# Substitutions in a nanobody against a Bifidobacterium kinase

The target was a serine-threonine protein kinase from Bifidobacterium, possibly a single domain of it.

Target sequence: MFTGADDDVTIRVWGANNVNADTPSSALDAYCAKHDVSYRSLGENSFVATWEESGTIVYVRELVSDGVVRAVWIECPSSASDRGNAIVEQVVPTFKALG

Starting nanobody (VHH), numbered sequentially along the chain: QVQLQESGGGLVQAGGSLRLSCAASGFTISSYVMGWYRQAPGKEREFVAAIGGDGLTNYADSVKGRFTISRDNAKNTVYLQMNSLKPEDTAVYYCAAARYMTPNRPSYWGQGTQVTVSS

In silico complex, binder last:
């Protein structure tokens, strides 16, 4: 018997104009205000935030540049973390900064 | 199969520096969140620093400005440069590898290397 592993993992990708003049730090702070972020990484032009709430793990990465924000959001049940990790590993190398 | 091997620990005077290395085999560090943890006698293991495959870093407040994590993907090795060492930094330092969705739950651990900072 197999659980529907691909159905367990949600991927969202979006882009938006940076109308609020966010920095990577300010955009990360917004997630920390809304979620119990358990791990975060911050760079000059991007951040990663990860949390686990109500049995769901979320990985979000944002690329925050002049004029544009790009984001990838990957979530899965905590019990499906191996499948979620496999997806993140495939997505992260292909996700790049907007010019 | 998977192995993390720390080196570079030792005895150093307060104010001194050490550079720890962690050589990985059996997997590619660029696909993992690589980290350093430490455990002093009678205390819980605590997070020190991490670096993701994307190069983004994270540091414990107690080491910010003094410690620098870095990596060399060609050598499959991660480093911890420890400057301005204090007696409070005395601990066994462990290298760890975690997957991106579970960065606080490392999948692999090294055996540890002792760092002793004398006053």
């Amino acid at each position: 018997m197999f659980t529907g592993a691909d159905d367990d993992v949600t991927i969202r990708v979006w882009g938006a104009n940076n109308v609020n003049a966010d920095t990577p730090s300010s955009a990360l702070d917004a997630y920390c205000a809304k979620h119990d972020v358990s791990y975060r990484s911050l760079g000059e032009n991007s951040f990663v935030a990860t949390w686990e709430e109500s049995g769901t793990i979320v990985y979000v990465r944002e690329l925050v540049s002049d004029g544009v924000v790009r984001a990838v959001w990957i979530e899965c049940p905590s019990s499906a973390s191996d499948r979620g990790n496999a997806i993140v590993e495939q997505v992260v190398p292909t996700f790049k900064a907007l010019g | 199969q998977v192995q993390l091997q720390e080196s570079g620990g030792g005895l150093v005077q307060a104010g001194g520096s050490l550079r720890l290395s962690c050589a990985a085999s059996g997997f590619t560090i660029s696909s993992y969140v690589m980290g350093w943890y430490r455990q002093a006698p009678g205390k819980e293991r605590e997070f020190v620093a991490a670096i993701g495959g994307d190069g983004l870093t994270n540091y414990a407040d107690s080491v910010k400005g003094r410690f620098t994590i870095s990596r060399d993907n060609a050598k499959n090795t991660v480093y911890l440069q420890m400057n301005s060492l204090k007696p409070e930094d005395t601990a066994v330092y462990y290298c760890a590898a975690a997957r991106y969705m579970t960065p606080n739950r490392p999948s692999y651990w090294g055996q540890g290397t002792q760092v002793t900072v004398s006053s």

All structures and changes in binding described here were predicted by computation, and none was confirmed by measurement.

## CDR3 and the target's helix and strands

Trial 1 made R99L in CDR3 of the starting design, the first reference, and was predicted to be severely damaging. The binder's R99 had formed salt bridges with D82 and E89 on a target helix while resting against the target's N85. Leucine kept only the contact with N85, which suggested that this acidic patch needed a positive charge more than a hydrophobic surface.

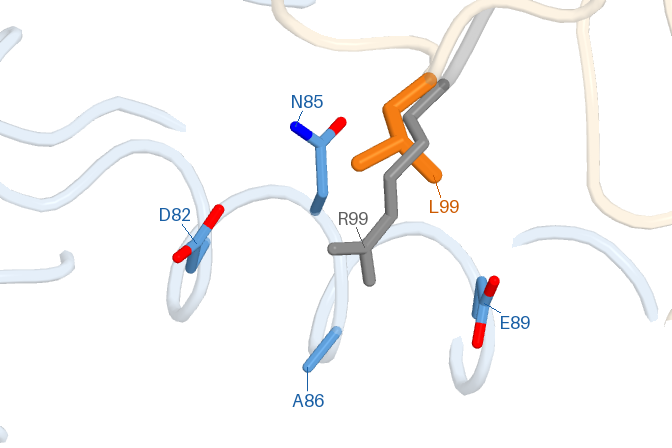
R99L is shown with the old side chain in gray, the new one in orange and target residues D82, N85, A86 and E89 in blue. These views use one predicted model apiece and draw its polar contacts as dashes; a bond that most other predictions lack is treated as absent in the text.

Trial 2, Y100E at the next CDR3 position, was predicted to be advantageous. The tyrosine had lain against the target's Y59 and V88, and glutamate gave up that packing while keeping the backbone hydrogen bond to the target's N85. Nearby, the binder's M101 reached the target's E75, and the binder's T102 gained a hydrogen bond to N85. Removing the ring may have let the loop settle more favorably. This variant became the reference.

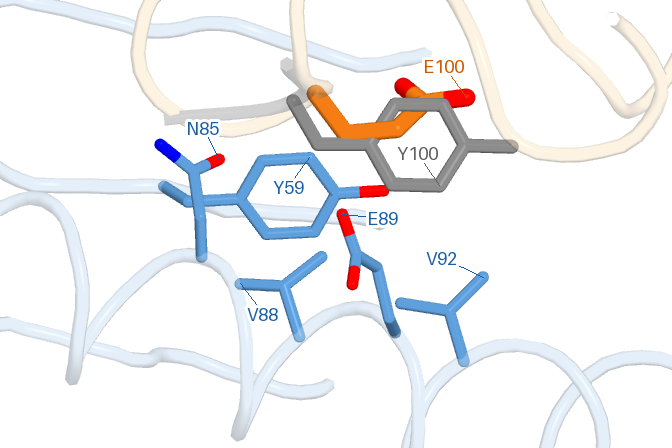
Y100E is shown with target residues Y59, N85, V88, E89 and V92.

Trial 3 added P103Q in CDR3, and the variant was expected to be a weaker binder than the new reference. Glutamine still met the target's Y39 and T50, as proline had. However, the binder's N104 lost its hydrogen bond to the backbone of the target's S38, and the binder's M101 left the target's E75. Proline restricts the backbone, so it may have held its neighbors in place.

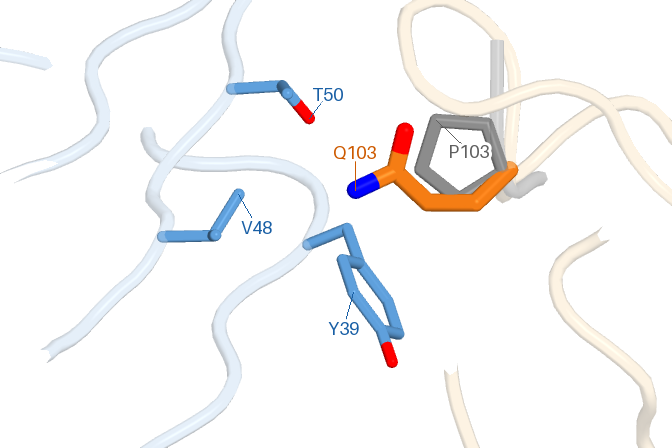
P103Q is shown with target residues Y39, V48 and T50.

In trial 4, M101F in CDR3 was predicted to be tolerated, with no clear gain. Methionine had occupied a largely hydrophobic pocket lined by the target's I57, Y59, I74, E75, C76, G84, N85 and V88. Phenylalanine filled much the same space, exchanging E75 for the target's S81 and retaining the backbone hydrogen bond to N85, although the binder's R99 lost its bridge to the target's D82. The pocket apparently accepted either large nonpolar side chain. The reference kept methionine.

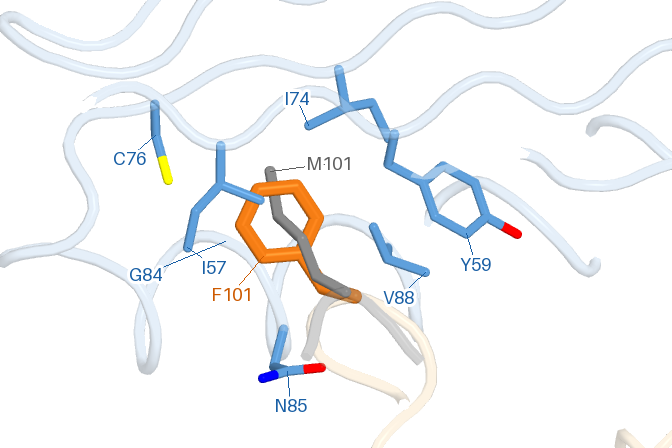
M101F is shown among target residues I57, Y59, I74, C76, G84, N85 and V88.

## CDR2 and CDR3 across the target's surface

Trial 5 placed L56F in CDR2 and was predicted to be very harmful. Leucine had nestled among the target's S41, L42, S46 and F47, whereas phenylalanine reached only R40 and S41. The binder also lost the contacts of its D54 with the target's R61 and of its A50 with the target's Y39. The rigid ring was probably too bulky for the space that leucine occupied.

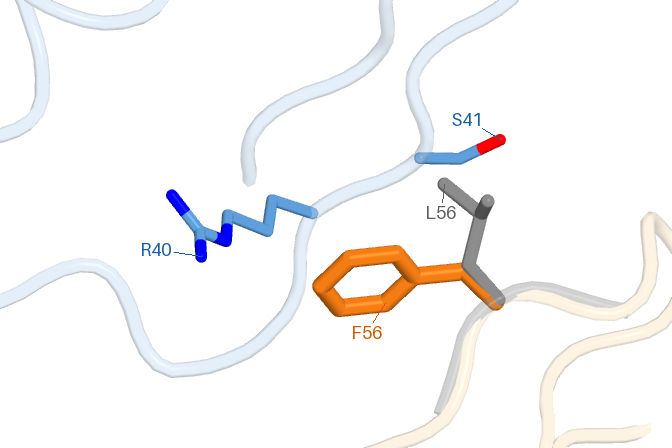
L56F is shown with target residues R40 and S41, with the old binder laid onto the new pose.

With P103L in CDR3, the variant of trial 6 was predicted to bind much more weakly. Leucine retained proline's contact with the target's Y39 but lost T50, and over in CDR2 the binder's T57 lost its backbone hydrogen bond with the target's L42. Since polar and nonpolar replacements had each fared poorly, proline's shape seemed to matter more than its hydrophobicity.

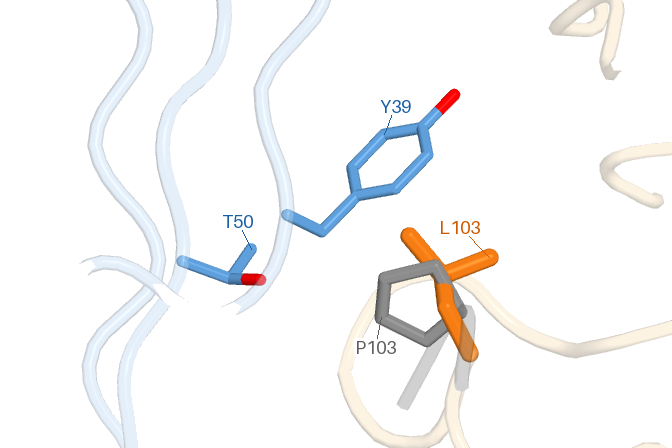
P103L is shown beside target residues Y39 and T50.

Trial 7, R99D in CDR3, was predicted to be highly damaging. The variant could not be placed reliably on the target, so its contacts were unknown. A plausible cause was repulsion, because aspartate would bring a negative charge to where arginine had paired with the target's D82 and E89.

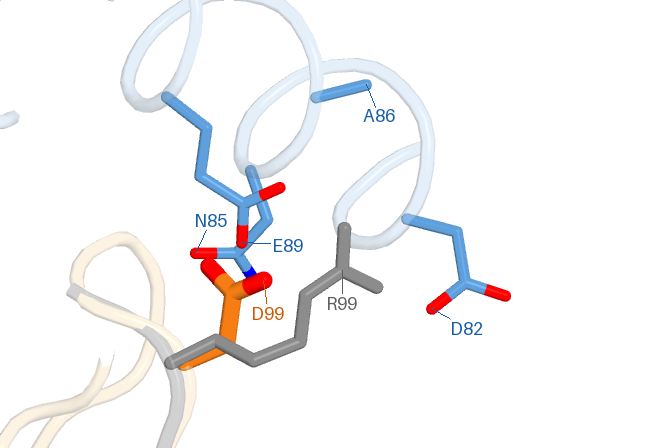
R99D is shown with target residues D82, N85, A86 and E89, with the variant laid onto the earlier design's pose.

Trial 8 introduced T102I in CDR3 and was expected to give a far weaker binder. Threonine's hydrogen bond to the target's N85 was replaced by packing against the target's I57, and the binder's N104 lost its bond to the backbone of the target's S38. Isoleucine is branched like threonine but has no hydroxyl, and the added nonpolar contact apparently could not make up for the polar ones.

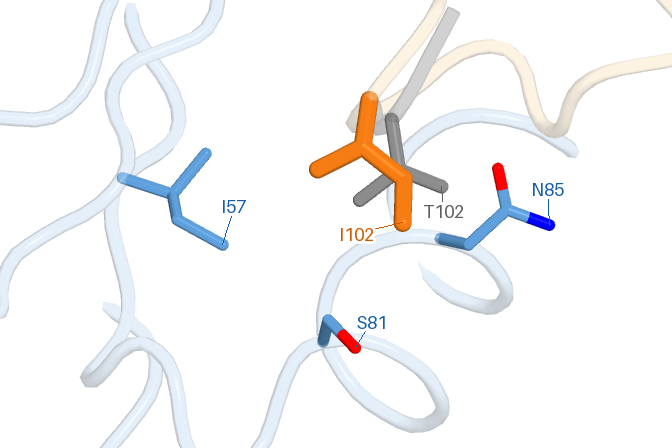
T102I is shown with target residues I57, S81 and N85.

In trial 9, T57V in CDR2 was predicted to be harmful. The threonine's backbone had been hydrogen-bonded to that of the target's L42, but valine made no lasting contact, and the binder's D54 moved from the target's R61 toward S41 and L42. Valine has the same backbone groups, so the effect was probably indirect, through the way the loop sat.

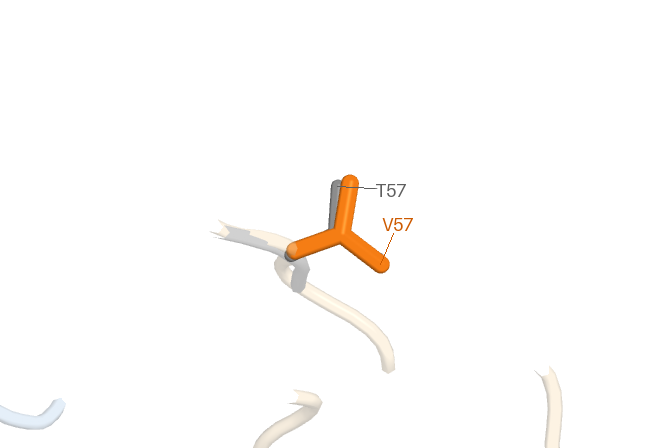
T57V is shown with the old binder laid onto the new pose and no target residue close enough to draw.

Trial 10 made N104M in CDR3, and the variant was predicted to bind far more weakly. Asparagine had hydrogen-bonded to the side chain and backbone of the target's S38. Methionine instead lay against the target's I57, Y59, I74, C76 and G84, with a backbone hydrogen bond to N85. This was the pocket used by the binder's M101, which lost its contact with the target's Y59. The methionines may have competed for one site and distorted the loop, so a longer list of contacts did not mean a better fit.

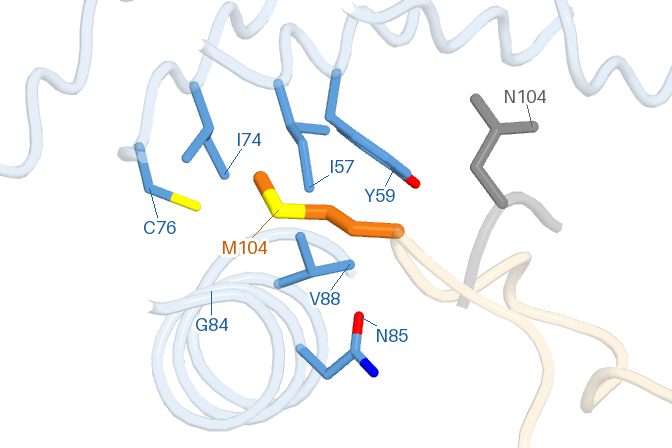
N104M is shown with target residues I57, Y59, I74, C76, G84, N85 and V88, with the old binder laid onto the new pose.

R99Y, the CDR3 substitution of trial 11, was predicted to be strongly damaging. Tyrosine touched the target's N85 and E89 and hydrogen-bonded to E89, but arginine's salt bridges were gone. The binder also shifted on the target, and its D54 parted from the target's R61. A neutral hydrogen bond donor seemed a poor replacement for the charge.

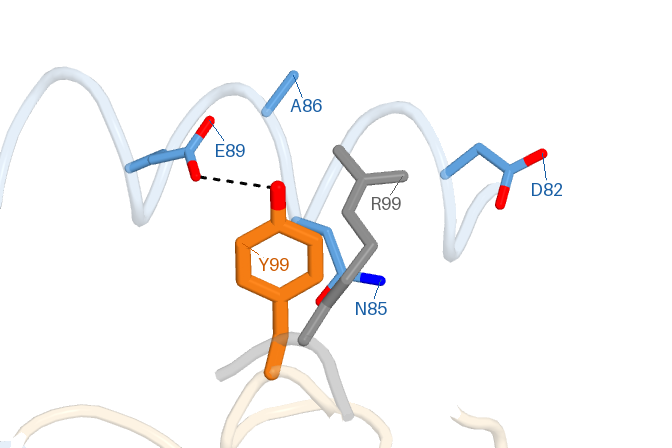
R99Y is shown with target residues D82, N85, A86 and E89.

## The strand around the target's Y39 and the charged sites

Trial 12 made N58S in CDR2 and was predicted to be helpful. Serine kept asparagine's hydrogen bond to the backbone of the target's R40 and its packing against Y39 and S41, while no longer packing against R40. The binder's L56 additionally reached the target's V48. The smaller side chain may have let CDR2 sit more snugly along the strand. This variant, Y100E+N58S, became the reference.

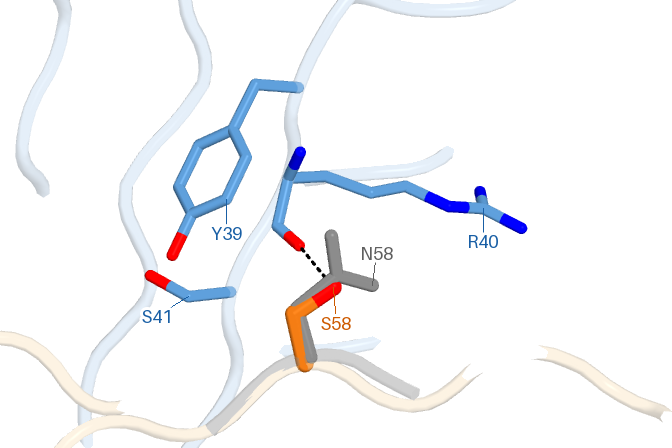
N58S is shown with target residues Y39, R40 and S41.

In trial 13, T57H in CDR2 was predicted to be harmless but no improvement, and the reference kept threonine. Histidine preserved the backbone hydrogen bond with the target's L42. Taken with the valine result, this suggested that the side chain could vary as long as the backbone pairing survived.

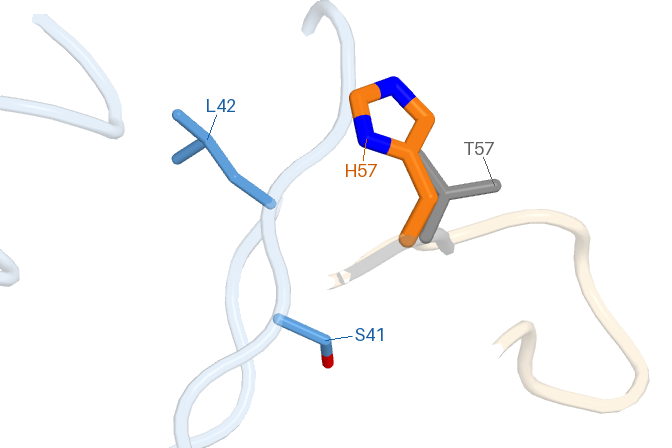
T57H is shown beside target residues S41 and L42.

Trial 14, R105G in CDR3, was expected to yield a much weaker binder. Arginine had formed a salt bridge with the target's E52, while glycine had no persistent contact. Packing elsewhere was rearranged, with the binder's L56 losing the target's V48. Both the missing charge and glycine's flexibility could have contributed.

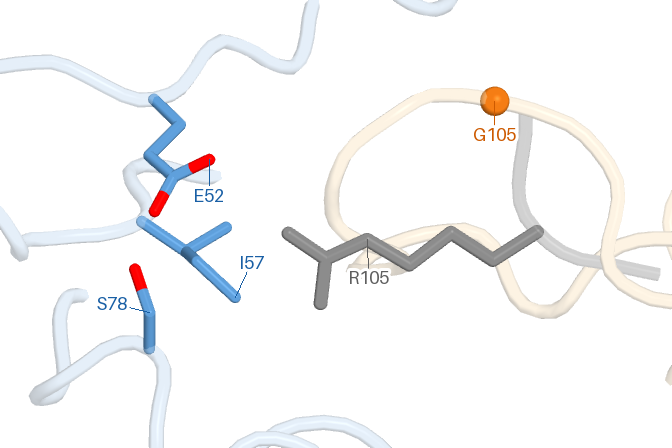
R105G is shown with target residues E52, I57 and S78.

Trial 15 put D54Y into CDR2 and was predicted to be tolerated, leaving the reference unchanged. Aspartate had formed a salt bridge with the target's R61 and touched K96. Tyrosine instead lay against the target's R61 and V92 and hydrogen-bonded to the backbone of V92. These new contacts apparently offset the lost charge pair.

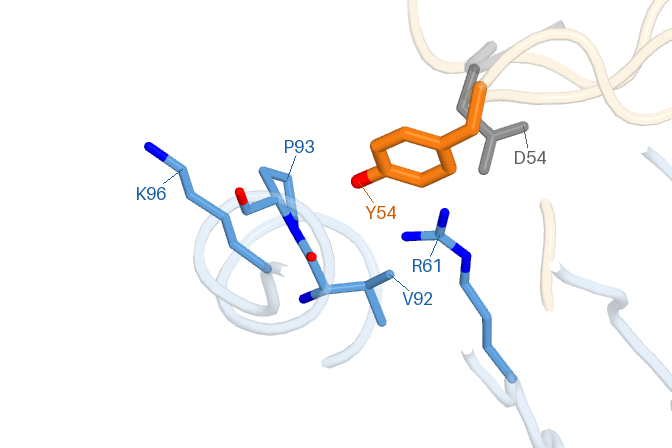
D54Y is shown with target residues R61, V92, P93 and K96.

The variant of trial 16, carrying S58Y in CDR2, was predicted to bind much more weakly. Tyrosine only grazed the target's R40, losing serine's hydrogen bond to that residue's backbone and its packing against the target's Y39 and S41. With serine favored over asparagine and tyrosine far behind serine, the position appeared to have little room.

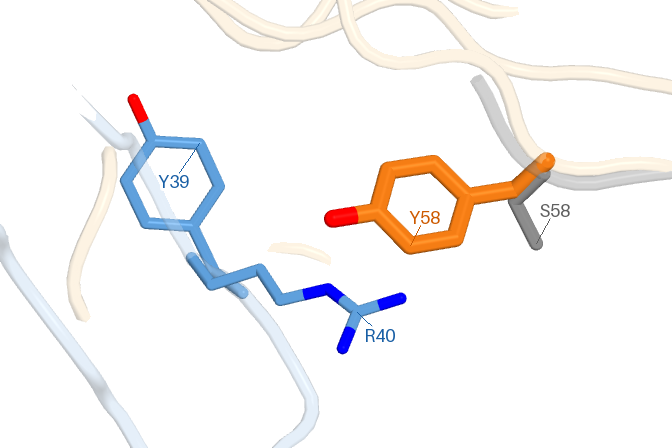
S58Y is shown with target residues Y39 and R40, with the old binder laid onto the new pose.

Trial 17 made L56F in CDR2, now alongside the binder's S58, and it was again predicted to be very harmful. Leucine's contacts with the target's S41, L42, S46, F47 and V48 gave way to contact with R40 alone. The binder shifted, and its T57 lost the backbone pairing with the target's L42. A smaller residue at position 58 did not seem to make room for the ring.

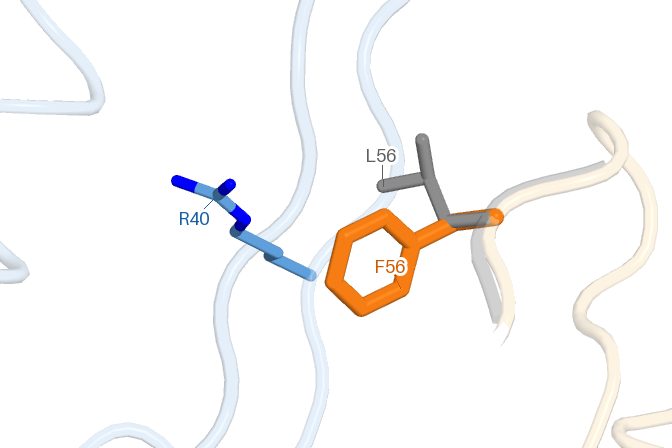
L56F is shown with target residue R40, with the old binder laid onto the new pose.

In trial 18, R99S in CDR3 was predicted to be severely damaging. Serine touched and hydrogen-bonded to the target's N85 but could not replace the salt bridges to D82 and E89, and the binder's E100 lost its backbone bond to N85. Like leucine, aspartate and tyrosine, serine lacked a long, positively charged side chain, which was the likeliest common cause.

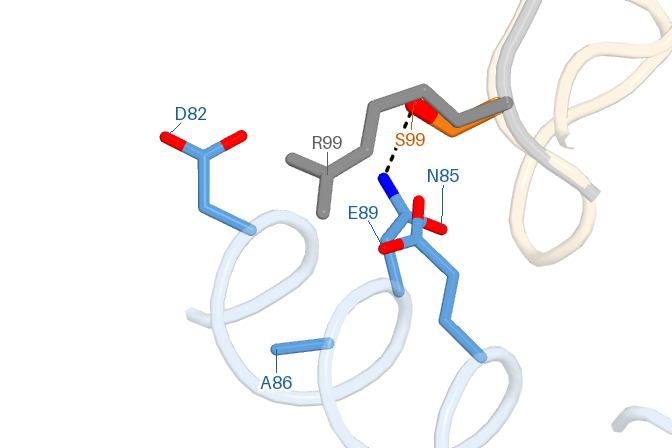
R99S is shown with target residues D82, N85, A86 and E89.

## The whole interface

The best design overall carried Y100E+N58S and was predicted to bind far more tightly than the starting nanobody, with a confidently modelled interface.

Its sequence: QVQLQESGGGLVQAGGSLRLSCAASGFTISSYVMGWYRQAPGKEREFVAAIGGDGLTSYADSVKGRFTISRDNAKNTVYLQMNSLKPEDTAVYYCAAAREMTPNRPSYWGQGTQVTVSS

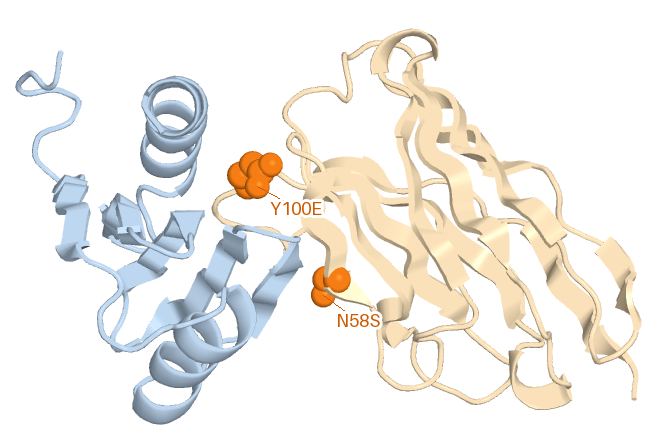
The whole final complex is shown with the target in pale blue, the binder in pale orange and the side chains of Y100E+N58S as orange spheres.

In CDR3, the predictions favored arginine at binder positions 99 and 105, the former facing the target's D82 and E89 and the latter its E52. They favored a large nonpolar residue at binder position 101, where methionine or phenylalanine filled the pocket between helix and strands. Around it, they preferred glutamate over tyrosine at 100, proline at 103, and the hydrogen-bonding T102 and N104 opposite the target's N85 and S38.

In CDR2, the predictions favored a close fit along the target's strand from Y39 to L42, with leucine at binder position 56, a residue that preserved backbone pairing at 57 (threonine or histidine, but not valine), and a small polar serine at 58. Binder position 54 accepted either aspartate or tyrosine. The substitutions they argued against were those that removed either arginine's charge, replaced the proline, made 102 or 104 hydrophobic, or put an aromatic ring at 56 or 58.